Our target is the protein with UniProt accession Q9LMT1. The site is a patch of strands, helices and loops, rich in charged side chains with nonpolar ones among them, and the binder is a nanobody. All structures here are generated by a model, and all effects on binding are computed from them rather than measured.

Here is the target sequence: MLEKESDLTAMEKPNNKHAADSFSSEDLVSPVKKAKKSEEVSGGGEAVAAVGNREAEEDKPSFVSEEKKEFLVEADVAEDKGARHTMEDVWVVLPDASLDFPGTLRCAHFAIYDGHGGRLAAEFAKKHLHLNVLSAGLPRELLDVKVAKKAILEGFRKTDELLLQKSVSGGWQDGATAVCVWILDQKVFVANIGDAKAVLARSSTTNELGNHTEAGNPLKAIVLTREHKAIYPQERSRIQKSGGVISSNGRLQGRLEVSRAFGDRHFKKFGVSATPDIHAFELTERENFMILGCDGLWEVFGPSDAVGFVQKLLKEGLHVSTVSRRLVKEAVKERRCKDNCTAIVIVFKRV

And here is the starting nanobody: QVQLVESGGGLVQAGGSLRLSCAASGSIESSYAMGWYRQAPGKQRELVAAIMSKGSTRYADSVKGRFTISRGNAKNTVYLQMNSLSVEDTAVYYCAAEVETEDEENGFWWTTHYWGQGTQVTVSS

A model of the two together, with the target as the first chain:
């Protein structure tokens, strides 16, 4: 299947937002160092959007009040080679990802690229994907979910096209999986190719009379991504129609386990695709944090296990930088993950 | 829907061994993890052992080296081999599975925990 978008039933219309902060930051990407050392800065430079509608014309209070609050997004990454002598994971943490595309919508971007056969494809994706998504028309003024998803799809297509050209001229055989997040205002987009995973931690209830005593309840883990492996039915069908052979060990041509990736130029003719699944959701008070991880993390953490681990540390008051480091340390040191291990923790706080 | 049925519990003398089994019915092939928890009288339920979908295992510190979790050939069964039992191992042992469920309305996948009814393990001194 070529364009496997996620089910769109969770989409919200882009035009129901009242306030958009004006970002005046135009920092051109200094991705790795800036992302590792970025202080979380909330509040734009000059304008503060008014809180939502206040229509109480009479003396009596309104029983319905709409209040829109900005979310502070705090994120950090940790990585470890595990038992490997090389590191082929590459990451992006951009709390302000506007680059040379200014606009009134907040734009944040986070990604993990899990390289295989070398890190060249992952590094290429880090350098080009987000810029190609912006150039393809990622909304910067008026949020339109359909337009955003199309820009992400085109960004992936363009990035792979350019990577394959570079791979031919440079003799590269590298590939990379991806799990990517864009936050536009209060809407989160998750895109993936391969077997890296994004997990959302969400509270189970928010009603007015509910749960005065439920502050300690475990958060639910929601998996926002689907692995793309050659053995899965839709992926297998595409591969077999292209003449690919899936061996008894579950690998395409006996070698490649994933069915979607950037690069892997010799496998593209057998149905390996860079077309992402894309999933979107609205941030509310229920969404507490996300965990992005390469397959190394998820080999030793189930989704609920990782959410519980992170939730415990956040309840202890630890900063997201410490939380991400402890998550990766637990995976590698205590749980003996042997592969490269990279995790990004993205925390959503109401201001 | 997933149903988990434990078996193999019982009475054993200290130093003895037991093997617990958990049989799953339903759509277990999309599980992220299966495992064993236990709850002693007056205590909270605690993890004993877990096995991930790709075979990585985890153990509580109190059982490392004594207990072994494994999967059966058909992957719908997990076992807990418990050796060198002591009175502190006396508890109800529960099988659990973390399984994905598609949320058709929102286009993502919930994780749902399923629990067995429990099987009693009693270690006498």
């Amino acid at each position: 299947m070529l364009e496997k978008e996620s089910d769109l039933t969770a989409m919200e219309k882009p035009n129901n937002k009242h306030a958009a902060d004006s970002f005046s930051s135009e920092d051109l990407v200094s991705p790795v160092k800036k992302a590792k050392k970025s202080e979380e800065v909330s509040g734009g430079g000059e304008a503060v959007a008014a809180v939502g509608n206040r229509e109480a014309e009479e003396d009596k209070p309104s029983f319905v009040s709409e209040e829109k609050k900005e979310f502070l997004v705090e994120a950090d990454v940790a990585e470890d080679k595990g038992a490997r002598h090389t590191m082929e994971d590459v990451w992006v943490v951009l709390p302000d990802a506007s680059l040379d595309f200014p606009g009134t919508l907040r734009c944040a971007h986070f990604a993990i690229y899990d390289g295989h056969g070398g890190r060249l494809a992952a590094e290429f994706a880090k350098k080009h994907l987000h810029l190609n998504v912006l150039s393809a028309g990622l909304p910067r003024e008026l949020l339109d979910v359909k337009v955003a998803k199309k820009a992400i799809l085109e960004g992936f297509r363009k990035t792979d096209e350019l990577l394959l050209q570079k791979s031919v001229s440079g003799g590269w055989q590298d590939g990379a999986t991806a799990v990517c997040v864009w936050i536009l205002d209060q809407k989160v987009f998750v895109a993936n190719i391969g077997d890296a995973k994004a997990v959302l931690a969400r509270s189970s209830t928010t009603n007015e009379l509910g749960n005065h005593t439920e502050a300690g309840n475990p958060l639910k883990a929601i998996v926002l991504t689907r692995e793309h492996k050659a053995i899965y039915p839709q992926e297998r069908s595409r591969i077999q129609k292209s003449g690919g052979v899936i061996s008894s060990n579950g690998r395409l041509q006996g070698r490649l386990e994933v069915s979607r990736a950037f690069g892997d130029r010799h496998f593209k003719k057998f149905g390996v695709s860079a077309t992402p699944d894309i999933h979107a959701f609205e941030l509310t008070e229920r969404e507490n944090f996300m965990i992005l991880g390469c397959d190394g993390l998820w080999e030793v953490f189930g989704p609920s296990d990782a959410v519980g681990f992170v939730q415990k540390l956040l309840k202890e008051g630890l900063h997201v930088s410490t939380v991400s480091r402890r998550l990766v340390k637990e995976a590698v040191k205590e749980r003996r993950c042997k592969d490269n291990c990279t995790a990004i923790v993205i925390v959503f706080k109401r201001v | 829907q997933v149903q988990l049925v434990e078996s193999g519990g019982g009475l054993v003398q200290a130093g003895g061994s037991l093997r617990l089994s958990c049989a799953a019915s339903g759509s277990i092939e999309s599980s992220y993890a299966m495992g064993w928890y236990r709850q002693a009288p007056g205590k909270q339920r605690e993890l004993v052992a877990a096995i991930m979908s790709k075979g990585s295992t985890r153990y509580a510190d109190s059982v490392k080296g004594r207990f072994t979790i494994s999967r059966g050939n058909a992957k719908n069964t997990v076992y807990l081999q418990m050796n060198s039992l002591s009175v502190e191992d006396t508890a109800v042992y529960y099988c659990a599975a973390e399984v994905e469920t598609e949320d058709e309305e929102n286009g993502f996948w919930w994780t749902t925990h399923y629990w067995g009814q429990g099987t009693q393990v009693t270690v006498s001194s």

Residues are numbered sequentially along each chain, not by an antibody scheme. The nanobody's CDR3 loop supplies most of the starting interface: its Trp109 and Thr111 pair backbone to backbone with target Val223 and Ala221, while its Phe108 rests on target Ile222, Leu224 and His279. Each round makes a mutation in the best design so far, which we call the reference.

We begin with E100Y, which replaces a CDR3 glutamate that forms a salt bridge with target Arg226. The variant is predicted to bind more weakly, so the reference stays. The model cannot place it reliably, but losing the charge that pairs with the arginine is a plausible cause.

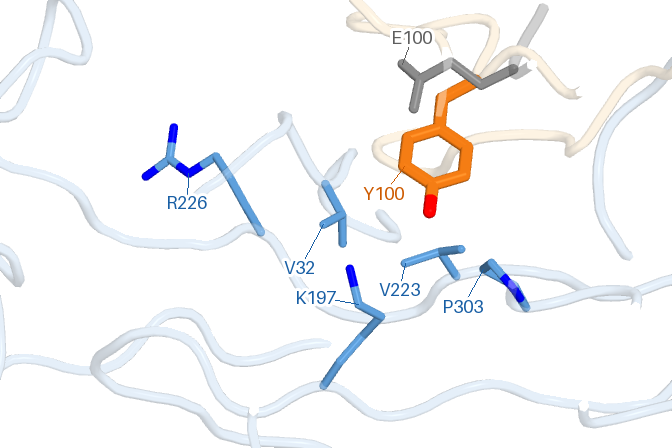
E100Y with target Lys197, Val223, Arg226 and Pro303, showing the old side chain in gray, the new one in orange and target residues in blue. Here and below, any dashes link polar atoms that lie close in one sampled model; the text counts only contacts that most of the models share.

Next is W110F, also in CDR3, where the tryptophan lies against target Lys220 and Ile222. Predicted binding is about the same, and we keep the reference. The nanobody shifts so that the phenylalanine meets target Glu40, while binder Phe108 leaves target Ile222 and Leu224 for Ala35 and Lys36. The gains and losses may simply cancel.

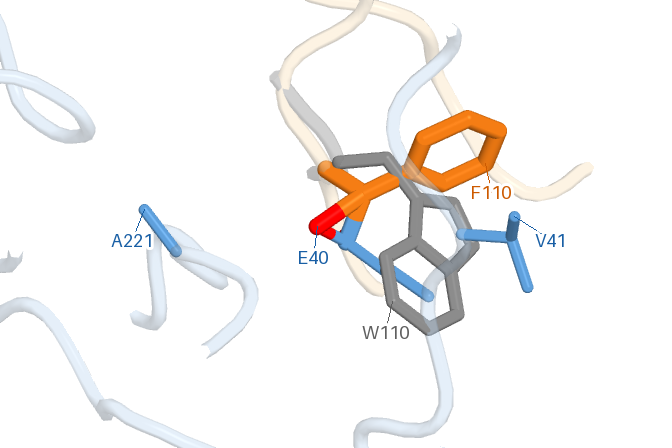
W110F with target Glu40, Val41 and Ala221, the old binder overlaid on the new pose.

W110E replaces that same tryptophan, on target Lys220 and Ile222, with an acid. This variant is predicted to bind more tightly and becomes the reference. The glutamate touches both of those residues, although binder Arg58 loses its salt bridge to target Asp305. A slimmer side chain may fit better than an aromatic ring. Negative charge should also suit the nearby lysine, though no salt bridge to it appears in this structure.

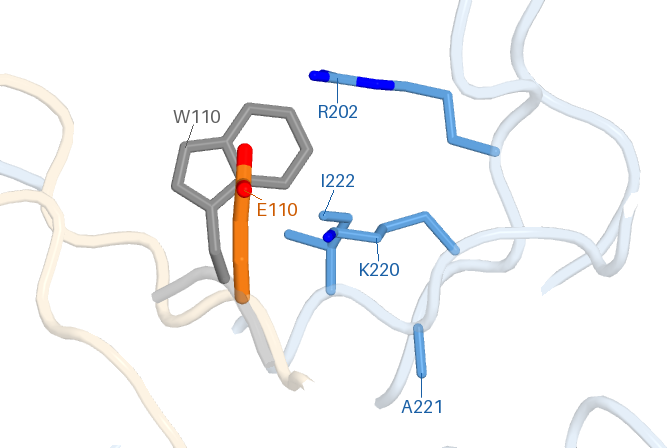
W110E with target Arg202, Lys220, Ala221 and Ile222.

Now consider G107S, at a CDR3 glycine that only grazes target His279. By the model, the serine version is less likely to bind, so the glycine stays. The serine makes a backbone hydrogen bond with His279, but its neighbour, binder Phe108, loses contact with target His279 and Phe281. Glycine's flexibility may be what lets the loop seat that ring.

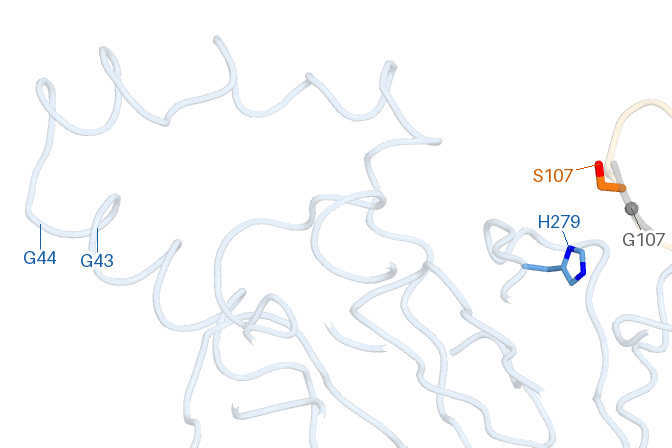
G107S with target Gly43, Gly44 and His279.

One position back, N106V puts a branched, nonpolar side chain in place of an asparagine that lightly brushes target His279. The mutation is predicted to diminish binding sharply, and we set it aside. No dependable structure emerges, so contacts cannot explain the drop. Perhaps this part of the loop needs a polar group.

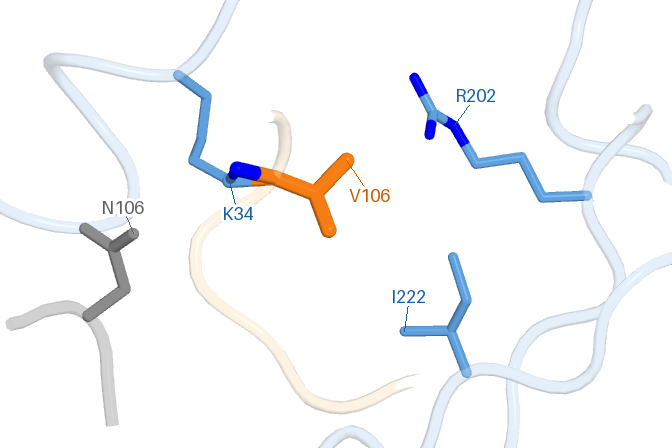
N106V with target Lys34, Arg202 and Ile222, the old binder overlaid on the new pose.

N106Q takes the same asparagine, with its faint contact to target His279, and lengthens it by one carbon. The model sees little change in binding, and the reference stands. The glutamine finds no lasting partner. Binder Arg58 regains its bridge to target Asp305, while binder Phe108 slips off His279. Keeping the polar amide seems tolerable, but the extra reach offers no evident advantage.

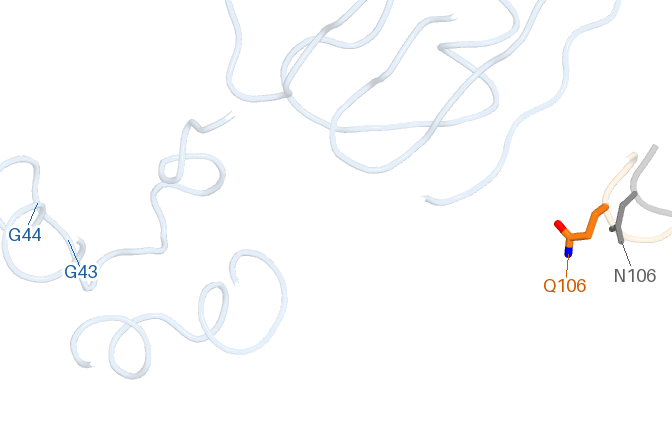
N106Q with target Gly43 and Gly44.

With N106T, the asparagine at the edge of target His279 gives way to a branched side chain bearing a hydroxyl. This design is predicted to bind far more tightly, and it becomes the reference, carrying W110E along. The threonine settles against target Arg202. Binder Asp103 gains a salt bridge to target Lys220 and contact with Ile222, and binder Arg58 bridges to target Asp305, though binder Trp109 and Thr111 give up some contact.

Threonine and valine have nearly the same shape, so the hydroxyl probably matters. Since the polar amides do less well, the likely advantage is polarity combined with a compact branch that helps position the loop.

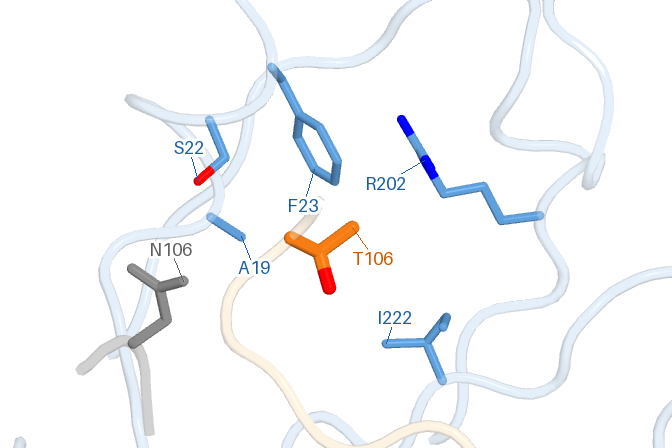
N106T with target Phe23, Arg202 and Ile222, the old binder overlaid on the new pose.

Next door, E105L replaces a glutamate that forms salt bridges with target Arg202 and Arg286. The prediction is weaker binding, so we keep the glutamate. Leucine hardly reaches Arg286, and binder Asp103 switches from target Lys220 to Arg202. A hydrocarbon side chain presumably cannot stand in for an acid between these arginines.

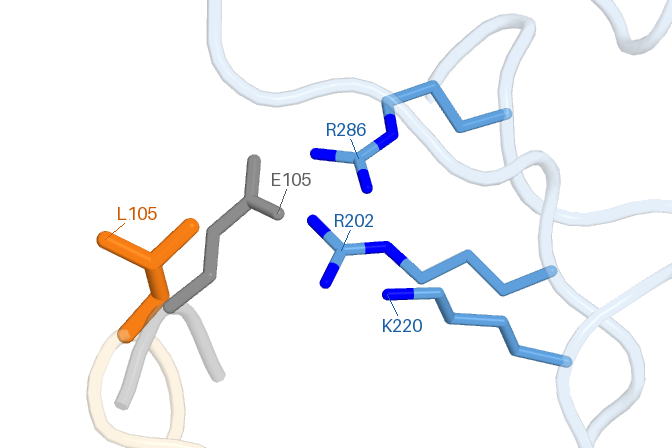
E105L with target Arg202, Lys220 and Arg286.

We move to CDR2 for M52K, where the methionine nestles against target Glu299, Val300 and Phe301. By the model, this variant is far less likely to bind, and it is dropped. The nanobody adopts a different pose, with the lysine just skimming target Met1. Although Glu299 could offer a charge partner, the patch appears to need nonpolar packing, and burying a lysine's charge is generally costly.

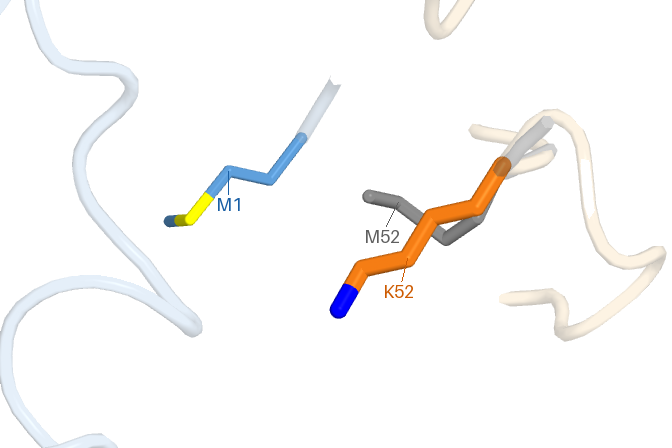
M52K with target Met1, the old binder overlaid on the new pose.

Back in CDR3, H113S shortens a histidine that makes only marginal contact with target Ser304. It is predicted to diminish binding, leaving the reference in place. In the shifted pose, the serine meets target Phe23, and binder Arg58 loses its bridge to target Asp305. A small side chain may be unable to support this end of the loop against Ser304.

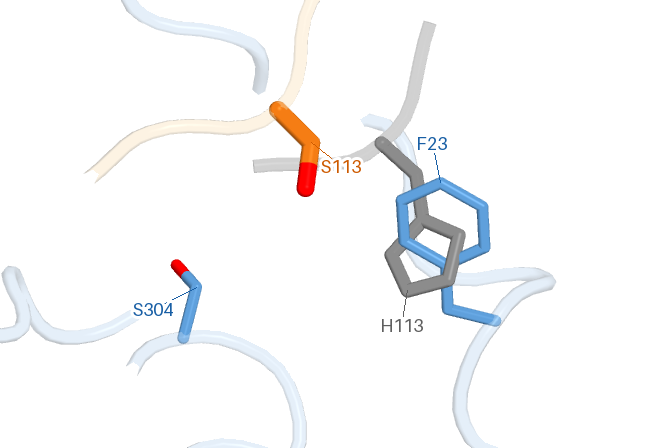
H113S with target Phe23 and Ser304.

H113Y exchanges that histidine, just within reach of target Ser304, for a larger ring. The variant is predicted to bind slightly more tightly and becomes the reference. The tyrosine lies against Ser304, and binder Thr111 gains hydrogen bonds to the same target residue. Taken with the serine result, this suggests that reach helps here, although the gain is small.

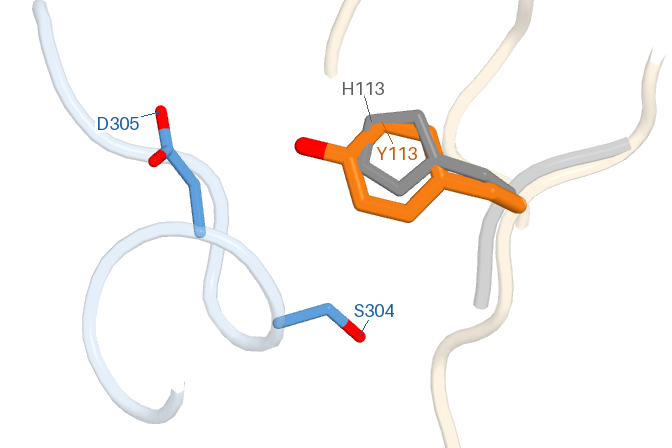
H113Y with target Ser304 and Asp305, the old binder overlaid on the new pose.

The next round brings E102Y, at a CDR3 glutamate in glancing contact with target Ala10. Predicted binding hardly moves, and the mutation is not kept. The tyrosine has no consistent partner. Binder Asp103 and Glu105 lose salt bridges to target Lys220 and Arg202, while binder Ser30 and Tyr32 pick up target Lys4. These changes may offset each other, with position 102 itself contributing little.

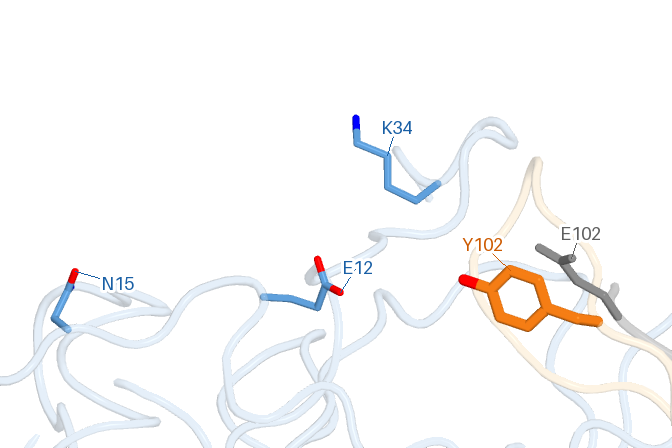
E102Y with target Glu12, Asn15 and Lys34.

E110I returns to the glutamate introduced earlier, which in the current reference touches target Lys220 and Ile222 and also forms a salt bridge with that lysine. The model finds the variant about equally likely to bind, so the glutamate remains. Isoleucine keeps contact with Lys220 without any charge pairing. The earlier gain at this position may therefore owe more to removing a bulky aromatic ring than to adding an acid.

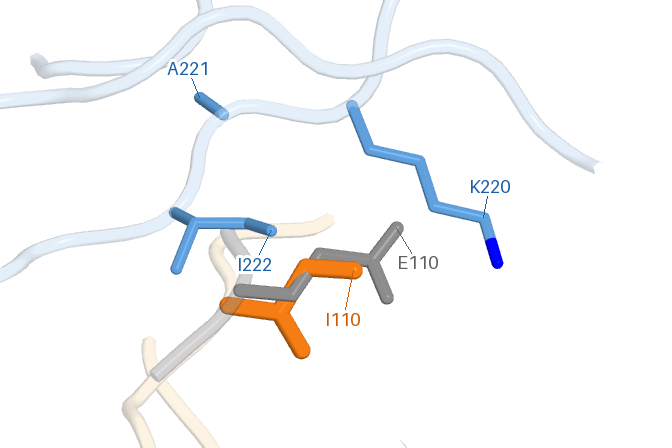
E110I with target Lys220, Ala221 and Ile222.

In CDR1, S31T adds a methyl group to a serine that has no stable contact with the target. This variant is predicted to bind more weakly, and the serine stays. The threonine finds no steady partner either, yet the pose shifts, parting binder Met52 from target Glu299 and binder Arg58 from target Asp305. Local contacts do not explain this, though an effect on loop shape is possible.

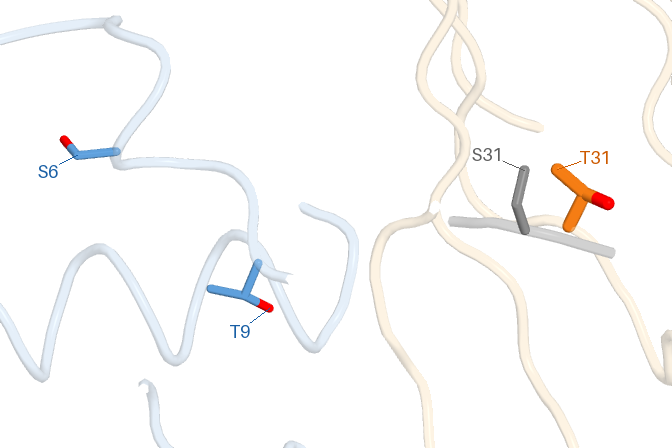
S31T with target Ser6 and Thr9.

The best design overall carries W110E, N106T and H113Y. It is predicted to bind far more tightly than the starting nanobody, and the model is confident in its interface.

Here is its sequence: QVQLVESGGGLVQAGGSLRLSCAASGSIESSYAMGWYRQAPGKQRELVAAIMSKGSTRYADSVKGRFTISRGNAKNTVYLQMNSLSVEDTAVYYCAAEVETEDEETGFWETTYYWGQGTQVTVSS

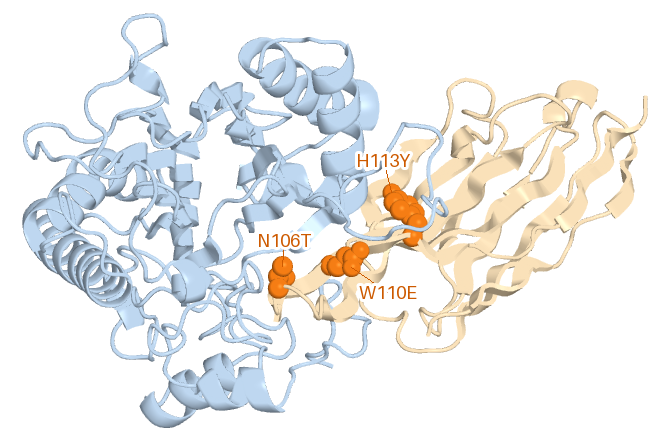
The whole final complex, with the target in pale blue, the binder in pale orange and the side chains changed by N106T, W110E and H113Y as orange spheres.

So what does this target want from a binder? The predictions favor a CDR3 whose Trp109 and Thr111 pair with the backbone of the target strand at Val223 and Ala221, with binder Phe108 covering target Ile222, Leu224 and His279. Binder Glu98 hydrogen-bonds to target Ser304, and binder Asp103, Lys54 and Arg58 pair with target Lys220, Asp295 and Asp305, respectively. None of these binder positions is mutated here, so their roles rest on the modelled structures alone.

Among the positions tested, the predictions favor acids at binder 100 and 105, facing the target's arginines, and a nonpolar methionine at 52, against target Glu299 to Phe301. They prefer a compact, polar threonine at binder 106 beside target Arg202, a flexible glycine at 107, and a nonaromatic residue such as glutamate or isoleucine at 110. Tyrosine at binder 113 adds a little by reaching target Ser304.

The changes to avoid in the binder, by the same predictions, are hydrophobic replacements for the acids at 100 and 105, lysine at 52, valine at 106, and serine at 107 or 113. Even threonine at 31, which has no steady hold on the target, is expected to weaken binding.